User: The target is SUI1 domain-containing protein: MVELDIQIPSAFDPFAEAEEFGRTGTKDYVHIRIQQRNGKKSLTTIQGLKQDLSADKILKCLKKEFCCNGNVVHDNELGKIIQLQGDQRKKVAHFLVDAGIVQKDQIKIHGF

The starting antibody Fv, with heavy (HC) and light (LC) chains each numbered sequentially, is: VH: QVQLQESGPGLVKPSETLSLTCTVSGFLIEFKMLHWVRQAPGKGLEWLGVIYAGGKTDYNTPFTSRLTISVDTSKNQFSLKLSSVTAADTAVYYCARVYSEALGHWGQGTLVTVSS VL: EIVLTQSPDFQSVTPKEKVTITCRASQSIGNDLHWYQQKPDQSPKLLIKHASTLESGIPSRFSGSGSGTDFTLTINSLEAEDAATYYCQQLLGFRATFGQGTKLEIK

Here is the predicted structure of the unmutated complex.
Amino acid sequence: MVELDIQIPSAFDPFAEAEEFGRTGTKDYVHIRIQQRNGKKSLTTIQGLKQDLSADKILKCLKKEFCCNGNVVHDNELGKIIQLQGDQRKKVAHFLVDAGIVQKDQIKIHGF
Amino acid sequence: QVQLQESGPGLVKPSETLSLTCTVSGFLIEFKMLHWVRQAPGKGLEWLGVIYAGGKTDYNTPFTSRLTISVDTSKNQFSLKLSSVTAADTAVYYCARVYSEALGHWGQGTLVTVSS
Amino acid sequence: EIVLTQSPDFQSVTPKEKVTITCRASQSIGNDLHWYQQKPDQSPKLLIKHASTLESGIPSRFSGSGSGTDFTLTINSLEAEDAATYYCQQLLGFRATFGQGTKLEIK
């Protein structure tokens, strides 16, 4: 499987570089992680979605489309985190990009 | 099975508003990116606009004053309204869904004729 | 605005020959270039995504290449069913642009 291929447009302009990849360049990423659990299926977590999007509605769609269990948890530091049963990292990345929720270059996939 | 189906009147009078609906099945409409594309008889494909996550829209520049794209999640429908139509708006209208960063799923298209 | 220019506009071809269609972007689009086939009275059909990735179910005689501004669709051994109009398209920043199309006919 090919990971998401992040492409920089050919209009890569040194003067516009920071603007193309985010306003400040920090905390603009959506993080998709895998967590192994002893004796249980893996969990996929999604962190960093913008707050103007409902995590509960996104979870509902992900559960139905991926046929998996999931939950939204709240972290005082990290905000809302979506948890999905199994290794859904590839499917989540494709879903978020195809929905226009994030650009491909704003996703980080961890835990290979 | 993913399916998209355009529907609406086939004939619209000049100066009136063209209204079309794209009914989808096989996926939840929320958080999907959908484009409207048209094709005048014998001509190429012309992009009209997109609606994506959160109901955000972007329209092709010539259409920004006339075009509205919207979504009704309760009905699994996307809609297109194009105001003040002329004969130049006669075309087959397609809805298309982004899949794997390309327009992977298309409706059958519906012909709209603008005629007085 | 990104403009895509295809060449040629029209080509009459003999079966089993190699066909090459080009698409030139007005500015670099990386590999965000997709190819579609449209037969008469049908919806467009995705053939190739990201310049060179063949869509599932598409015959291997189709291939794509290029990056940046210059892209090529190749049909290595043309079959009669390949008579159609071909479009390149980019989707960078969610704003789509189509090339003007290339019509292939069988001699």

All structures and binding changes here are computed predictions, not laboratory measurements.

Does HC L28W make the binder stick better?

Advisor: No, predicted binding is worse. HC Leu28, in CDR-H1, rests against the target's helical Cys61 and Lys64. Tryptophan may be too bulky there, though the mutant cannot be placed reliably enough to tell. The starting design remains the incumbent.

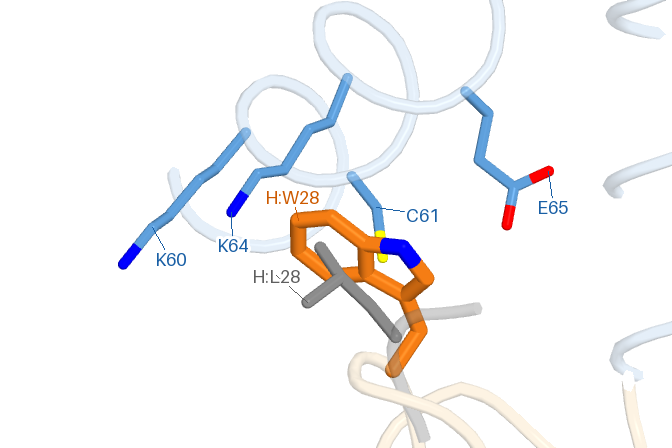
HC L28W beside target Cys61 and Lys64, with the old side chain gray, the new one orange and target residues blue. The close-ups each come from a single predicted structure, whose polar contacts are dashed; only those that persist from model to model count as bonds in the text.

User: Rank HC V98H + HC E101H + LC S28T against the incumbent: which binds more strongly?

Advisor: The incumbent is predicted to. In its CDR-H3, HC Val98 lies against target Asp98, while HC Glu101 touches target Val97, makes a backbone hydrogen bond to Asp98 and forms a salt bridge with Lys104. LC Ser28 has no steady contact. The mutant's placement is uncertain, so disruption of the CDR-H3 contacts is only an inference.

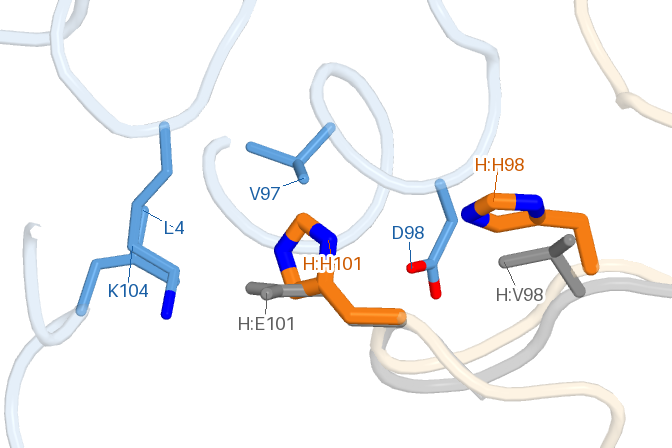
HC V98H + HC E101H overlaid on the incumbent's pose, near target Val97, Asp98 and Lys104.

User: Is HC E30V + HC Y52G + LC I29H a gain or a loss?

Advisor: A large predicted loss. HC Tyr52, in CDR-H2, covers the target's loop residue Gly100, HC Glu30 grazes target Lys57 and Cys61, and LC Ile29 makes no lasting contact. No dependable complex emerges for the mutant. Removing the ring may uncover the target loop, but any of these mutations could contribute.

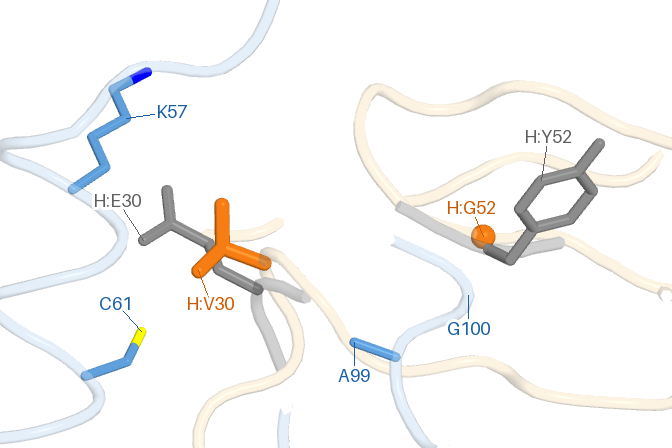
HC E30V + HC Y52G overlaid on the incumbent's pose, near target Lys57, Cys61 and Gly100.

User: HC L28E + HC E101Q + LC N31Y: keep or toss?

Advisor: Keep; predicted binding improves, and this becomes the incumbent. HC Glu28 gives up leucine's contact with target Cys61 but stays against Lys64 and adds a salt bridge to it. HC Gln101 retains the contacts with target Val97 and Asp98 while losing the Lys104 bridge. LC Tyr31, in CDR-L1, loses asparagine's hydrogen bond to target Asp5. The new charge pair is a plausible source of the gain, though it is not isolated.

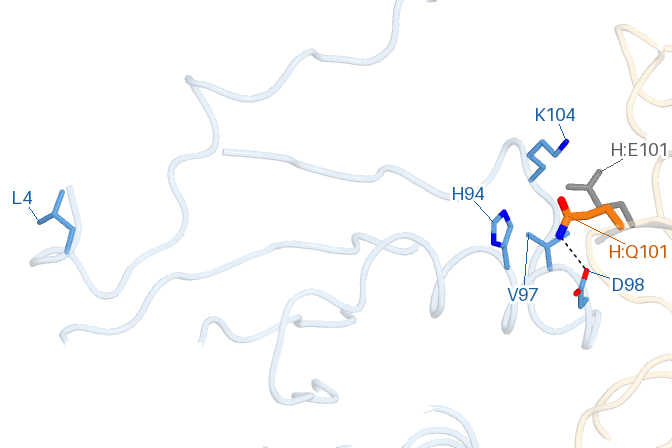
HC E101Q near target Val97, Asp98 and Lys104.

User: Does HC E28R + HC K32E + HC S100D impair binding?

Advisor: Yes, modelled binding is severely impaired. The incumbent pairs HC Glu28 with target Lys64 and HC Lys32 with target Glu65, while HC Ser100 makes a backbone hydrogen bond to target Asp98. Each mutation would bring like charges together. Repulsion is therefore a reasonable inference, although the mutant's geometry is unresolved.

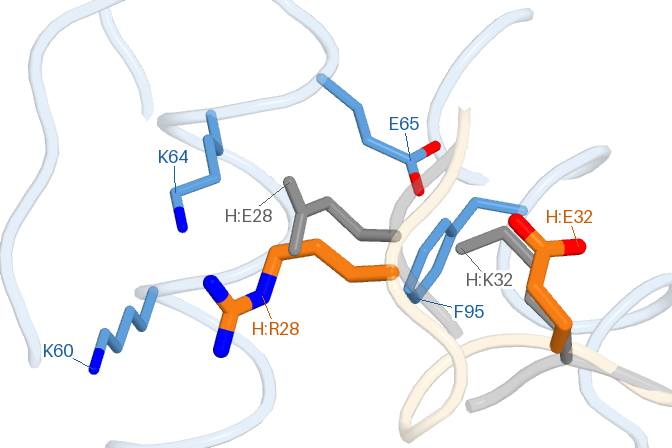
HC E28R + HC K32E overlaid on the incumbent's pose, near target Lys64 and Glu65.

User: Would you expect HC S100H to loosen the binder's hold?

Advisor: No, it is expected to tighten it, and it carries forward. HC His100 keeps serine's backbone hydrogen bond to target Asp98 and also lies against target His94. Elsewhere, HC Gln101 gains a hydrogen bond to target His94, and HC Ala53 settles against target Ala99. The ring seems to reach a part of the helix that serine cannot.

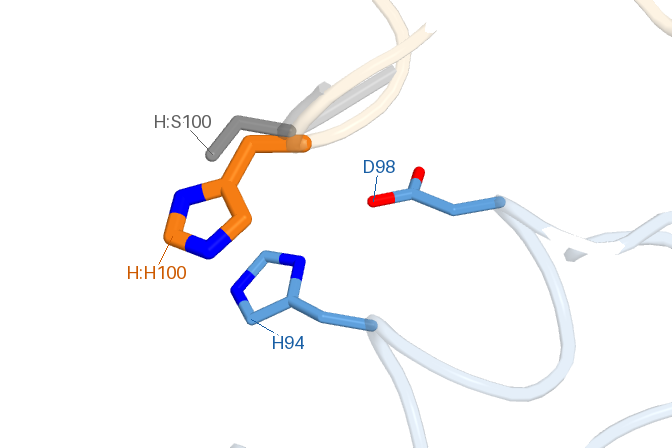
HC S100H near target His94 and Asp98, with the old binder overlaid on the new pose.

User: Does LC H50L make the binder stick better?

Advisor: No, computed binding worsens. LC His50, in CDR-L2, has no steady target contact, and leucine only brushes target Lys104. Yet HC Gln101 loses hydrogen bonds to target His94 and Asp98, and HC Ala53 loses its packing against target Ala99. The histidine may help indirectly by supporting the heavy-chain loops.

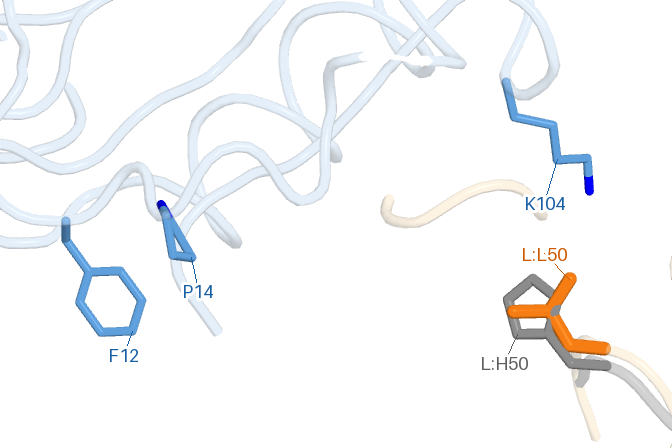
LC H50L near target Phe12, Pro14 and Lys104.

User: Which binds more strongly, HC Y52S or the incumbent?

Advisor: The incumbent, by prediction. HC Tyr52 rests on target Gly100, whereas serine makes no steady contact and the binder shifts position. Glycine leaves its backbone accessible to a large side chain, and serine is probably too short to cover it.

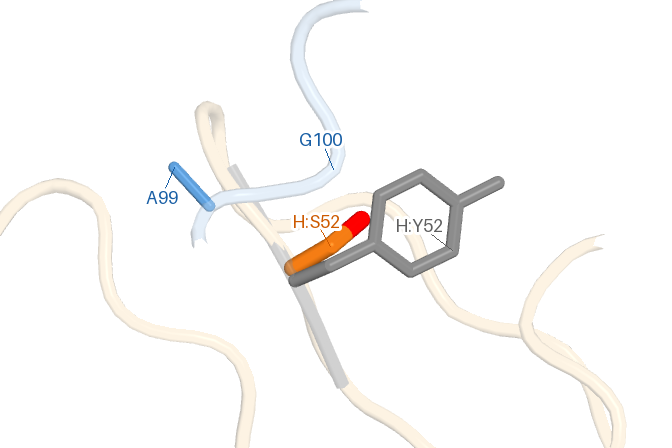
HC Y52S near target Ala99 and Gly100.

User: Is HC E28R + HC F31I + HC V98W a gain or a loss?

Advisor: A heavy predicted loss. HC Phe31 nestles among target Lys57, Ile58, Cys61, Phe95 and Ile101, a largely hydrophobic patch that isoleucine may fill less well. HC Arg28 would face target Lys64 with a like charge, and HC Trp98 could crowd target Asp98. Without a trustworthy mutant structure, these remain possibilities.

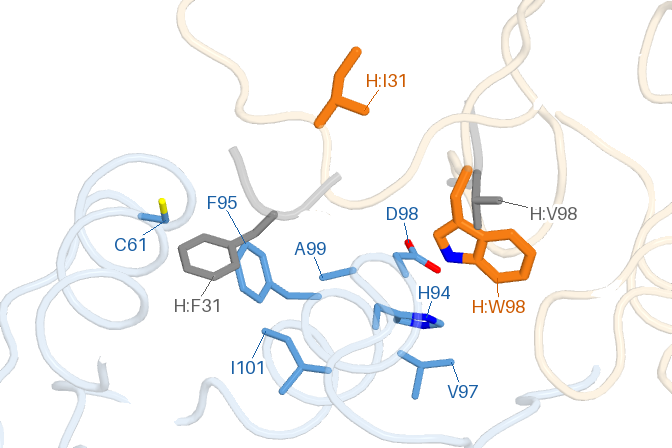
HC F31I + HC V98W overlaid on the incumbent's pose, near target Cys61, Phe95, Asp98 and Ile101.

User: HC E28H + HC E30F + HC H100L: keep or toss?

Advisor: Toss; modelled binding worsens. HC Phe30 sits more closely against target Lys57 and Cys61 than glutamate does, and HC Leu100 keeps the target His94 and Asp98 contacts while adding Ile6. However, HC His28 only skims target Lys64, without the salt bridge. Packing also disappears between HC Phe31 and target Phe95, and between HC Ala53 and target Ala99. The added nonpolar contact apparently fails to compensate.

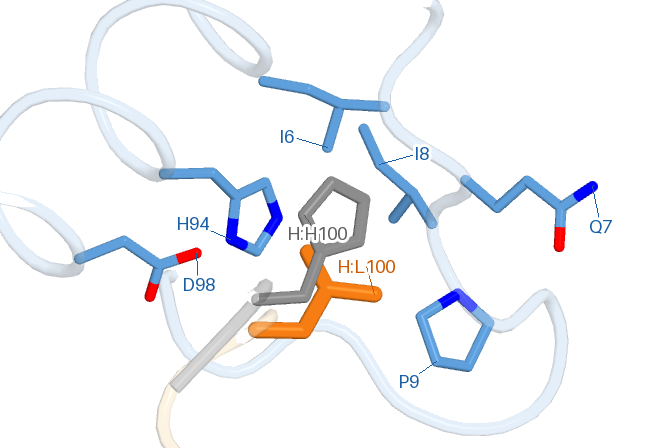
HC H100L near target Ile6, His94 and Asp98.

User: Does HC M33Q + HC H100R + LC F94Y impair binding?

Advisor: No, predicted binding is about the same, so the incumbent stays. HC Gln33 trades methionine's packing against target Asp98 and Ala99 for a hydrogen bond to the Asp98 backbone. HC Arg100 keeps histidine's contacts and adds a hydrogen bond to target His94. LC Tyr94, in CDR-L3, stays against target Gly100 and bonds to its backbone, but leaves Gln103. HC Ala53 also loses packing against target Ala99. The new bonds may simply offset the lost packing.

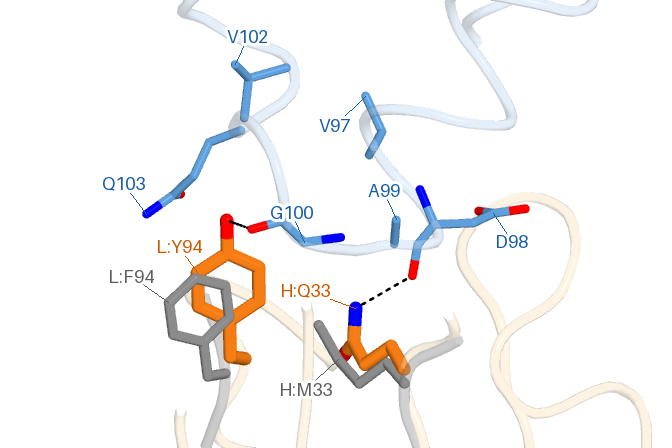
HC M33Q + LC F94Y near target Asp98, Ala99, Gly100 and Gln103.

User: Would you expect HC E30W + HC H100T + LC Y31L to loosen the hold?

Advisor: Yes, the predicted hold is much looser. HC Thr100 keeps the backbone bond to target Asp98 but no longer reaches His94. HC Gln101 loses its bond to that histidine, and HC Ala53 its packing against target Ala99. HC Trp30 merely grazes target Lys57, and LC position 31 stays out of steady contact. Losing target His94 may matter, but the mutations' effects cannot be separated.

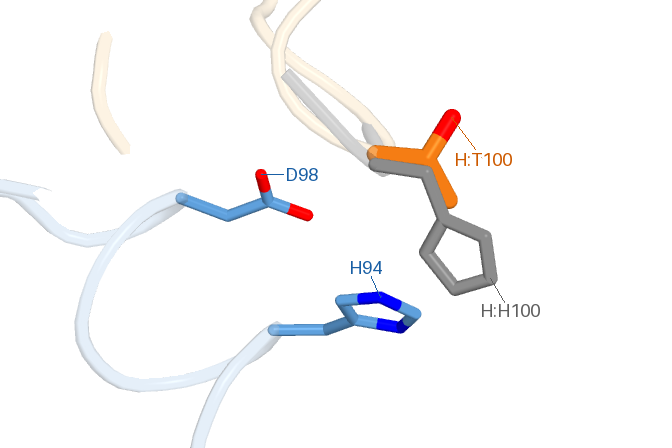
HC H100T near target His94 and Asp98.

User: Does HC Q101E make the binder stick better?

Advisor: No, computed binding stays roughly where it is, and glutamine is retained. Glutamate restores the salt bridge to target Lys104 but gives up side-chain hydrogen bonds to His94 and Asp98. The target Val97 contact and Asp98 backbone bond persist, and HC Met33 gains a backbone bond to target Asp98. It looks like an even exchange.

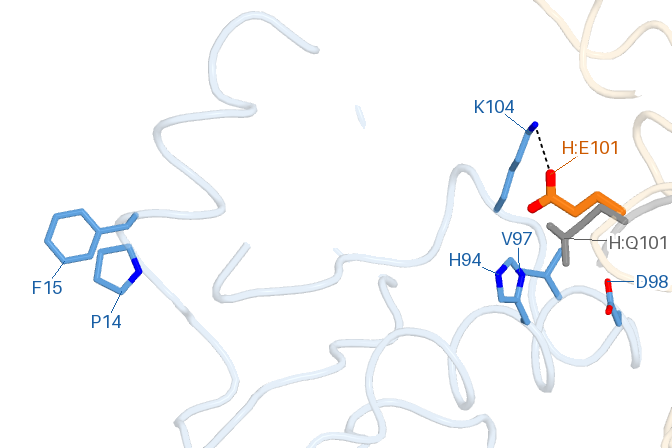
HC Q101E near target His94, Asp98 and Lys104.

User: How does HC E30W + HC H100T + HC Q101R rank against the incumbent?

Advisor: The incumbent is predicted to bind far more strongly. Its HC His100 and HC Gln101 engage target His94 and Asp98, while HC Glu30 is peripheral. The mutant has no reliable placement. Threonine may forfeit the ring's packing and arginine may repel target Lys104, but a cost from tryptophan is also possible.

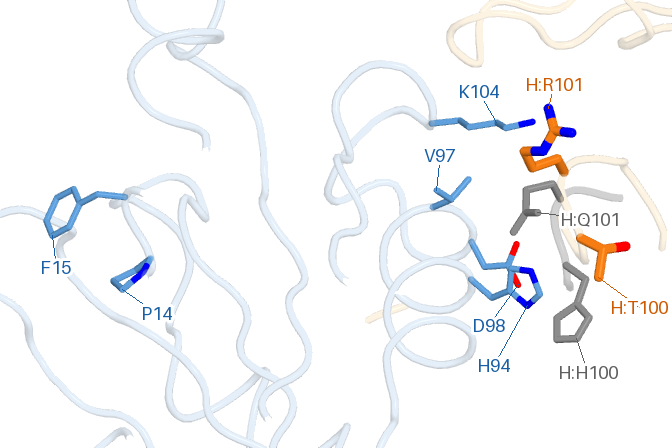
HC H100T + HC Q101R near target His94, Asp98 and Lys104.

User: Is HC I29V + HC M33Q + HC Y52I a gain or a loss?

Advisor: A predicted gain, making this the incumbent. HC Gln33 again replaces methionine's packing with a hydrogen bond to the target Asp98 backbone. HC Ile52 only brushes target Ala99 and Gly100, in place of tyrosine's firmer Gly100 contact. HC position 29 has no steady contact either way, and HC Phe31 loses target Ile101. These contacts do not readily explain the gain, and no single mutation can take credit.

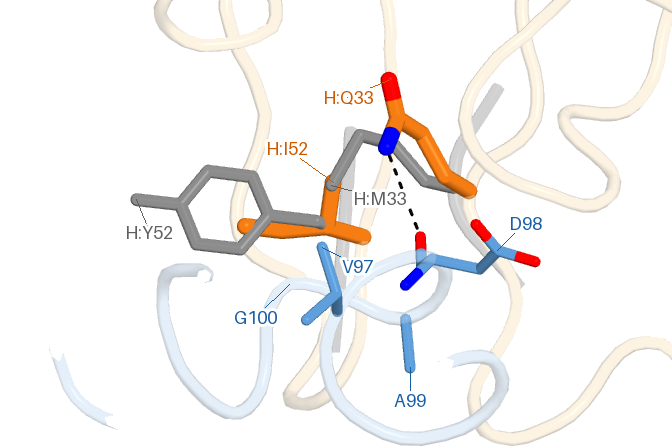
HC M33Q + HC Y52I near target Asp98, Ala99 and Gly100.

User: HC V98G: keep or toss?

Advisor: Toss; predicted binding falls sharply. Glycine loses valine's contact with target Asp98. HC Gln101 also loses its hydrogen bond to target His94, its Val97 contact and its backbone bond to Asp98, although HC Phe31 regains target Ile101. Valine probably braces CDR-H3 in a way that flexible glycine cannot.

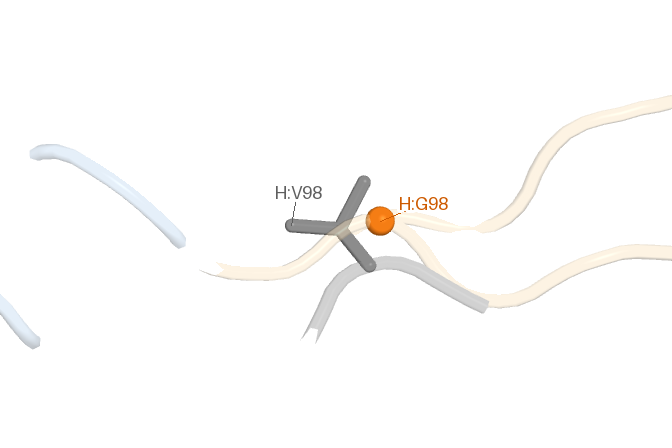
HC V98G, with the old binder overlaid on the new pose.

User: Which design ranks best overall?

Advisor: The one carrying HC L28E + HC I29V + HC M33Q + HC Y52I + HC S100H + HC E101Q + LC N31Y. It is predicted to bind far better than the start, with a confidently modelled interface.

Its sequence is: VH: QVQLQESGPGLVKPSETLSLTCTVSGFEVEFKQLHWVRQAPGKGLEWLGVIIAGGKTDYNTPFTSRLTISVDTSKNQFSLKLSSVTAADTAVYYCARVYHQALGHWGQGTLVTVSS VL: EIVLTQSPDFQSVTPKEKVTITCRASQSIGYDLHWYQQKPDQSPKLLIKHASTLESGIPSRFSGSGSGTDFTLTINSLEAEDAATYYCQQLLGFRATFGQGTKLEIK

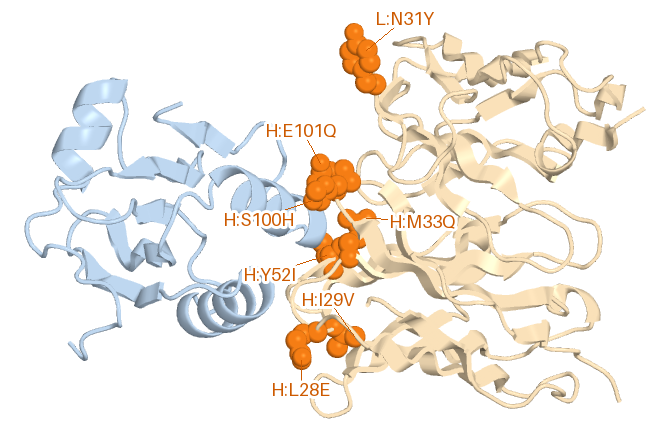
The whole final complex, with the target pale blue, the binder pale orange and side chains that differ from the start as orange spheres.

User: What does this target want from a binder?

Advisor: The predictions favor an interface carried mainly by the heavy chain. In CDR-H1, that means an aromatic HC Phe31 against the patch around target Ile58, Cys61 and Phe95, flanked by complementary charges: HC Glu28 for target Lys64 and HC Lys32 for target Glu65. The evidence for these comes from contacts and combined mutations.

Around target His94 and Asp98, they favor a compact, branched HC Val98, a side chain at HC 100 that reaches the target histidine, as histidine itself does, and glutamine or glutamate at HC 101. HC Gln33 can bond to the target backbone there. Near target Ala99 and Gly100, HC Ala53 supplies a backbone bond and LC Phe94 a ring, while HC 52 appears to suit a substantial side chain such as tyrosine or isoleucine.

The predictions argue against facing like charges, tryptophan at HC 28, very small residues at HC 52 or HC 98, and replacing LC His50 with leucine, even though that histidine makes no steady contact with the target.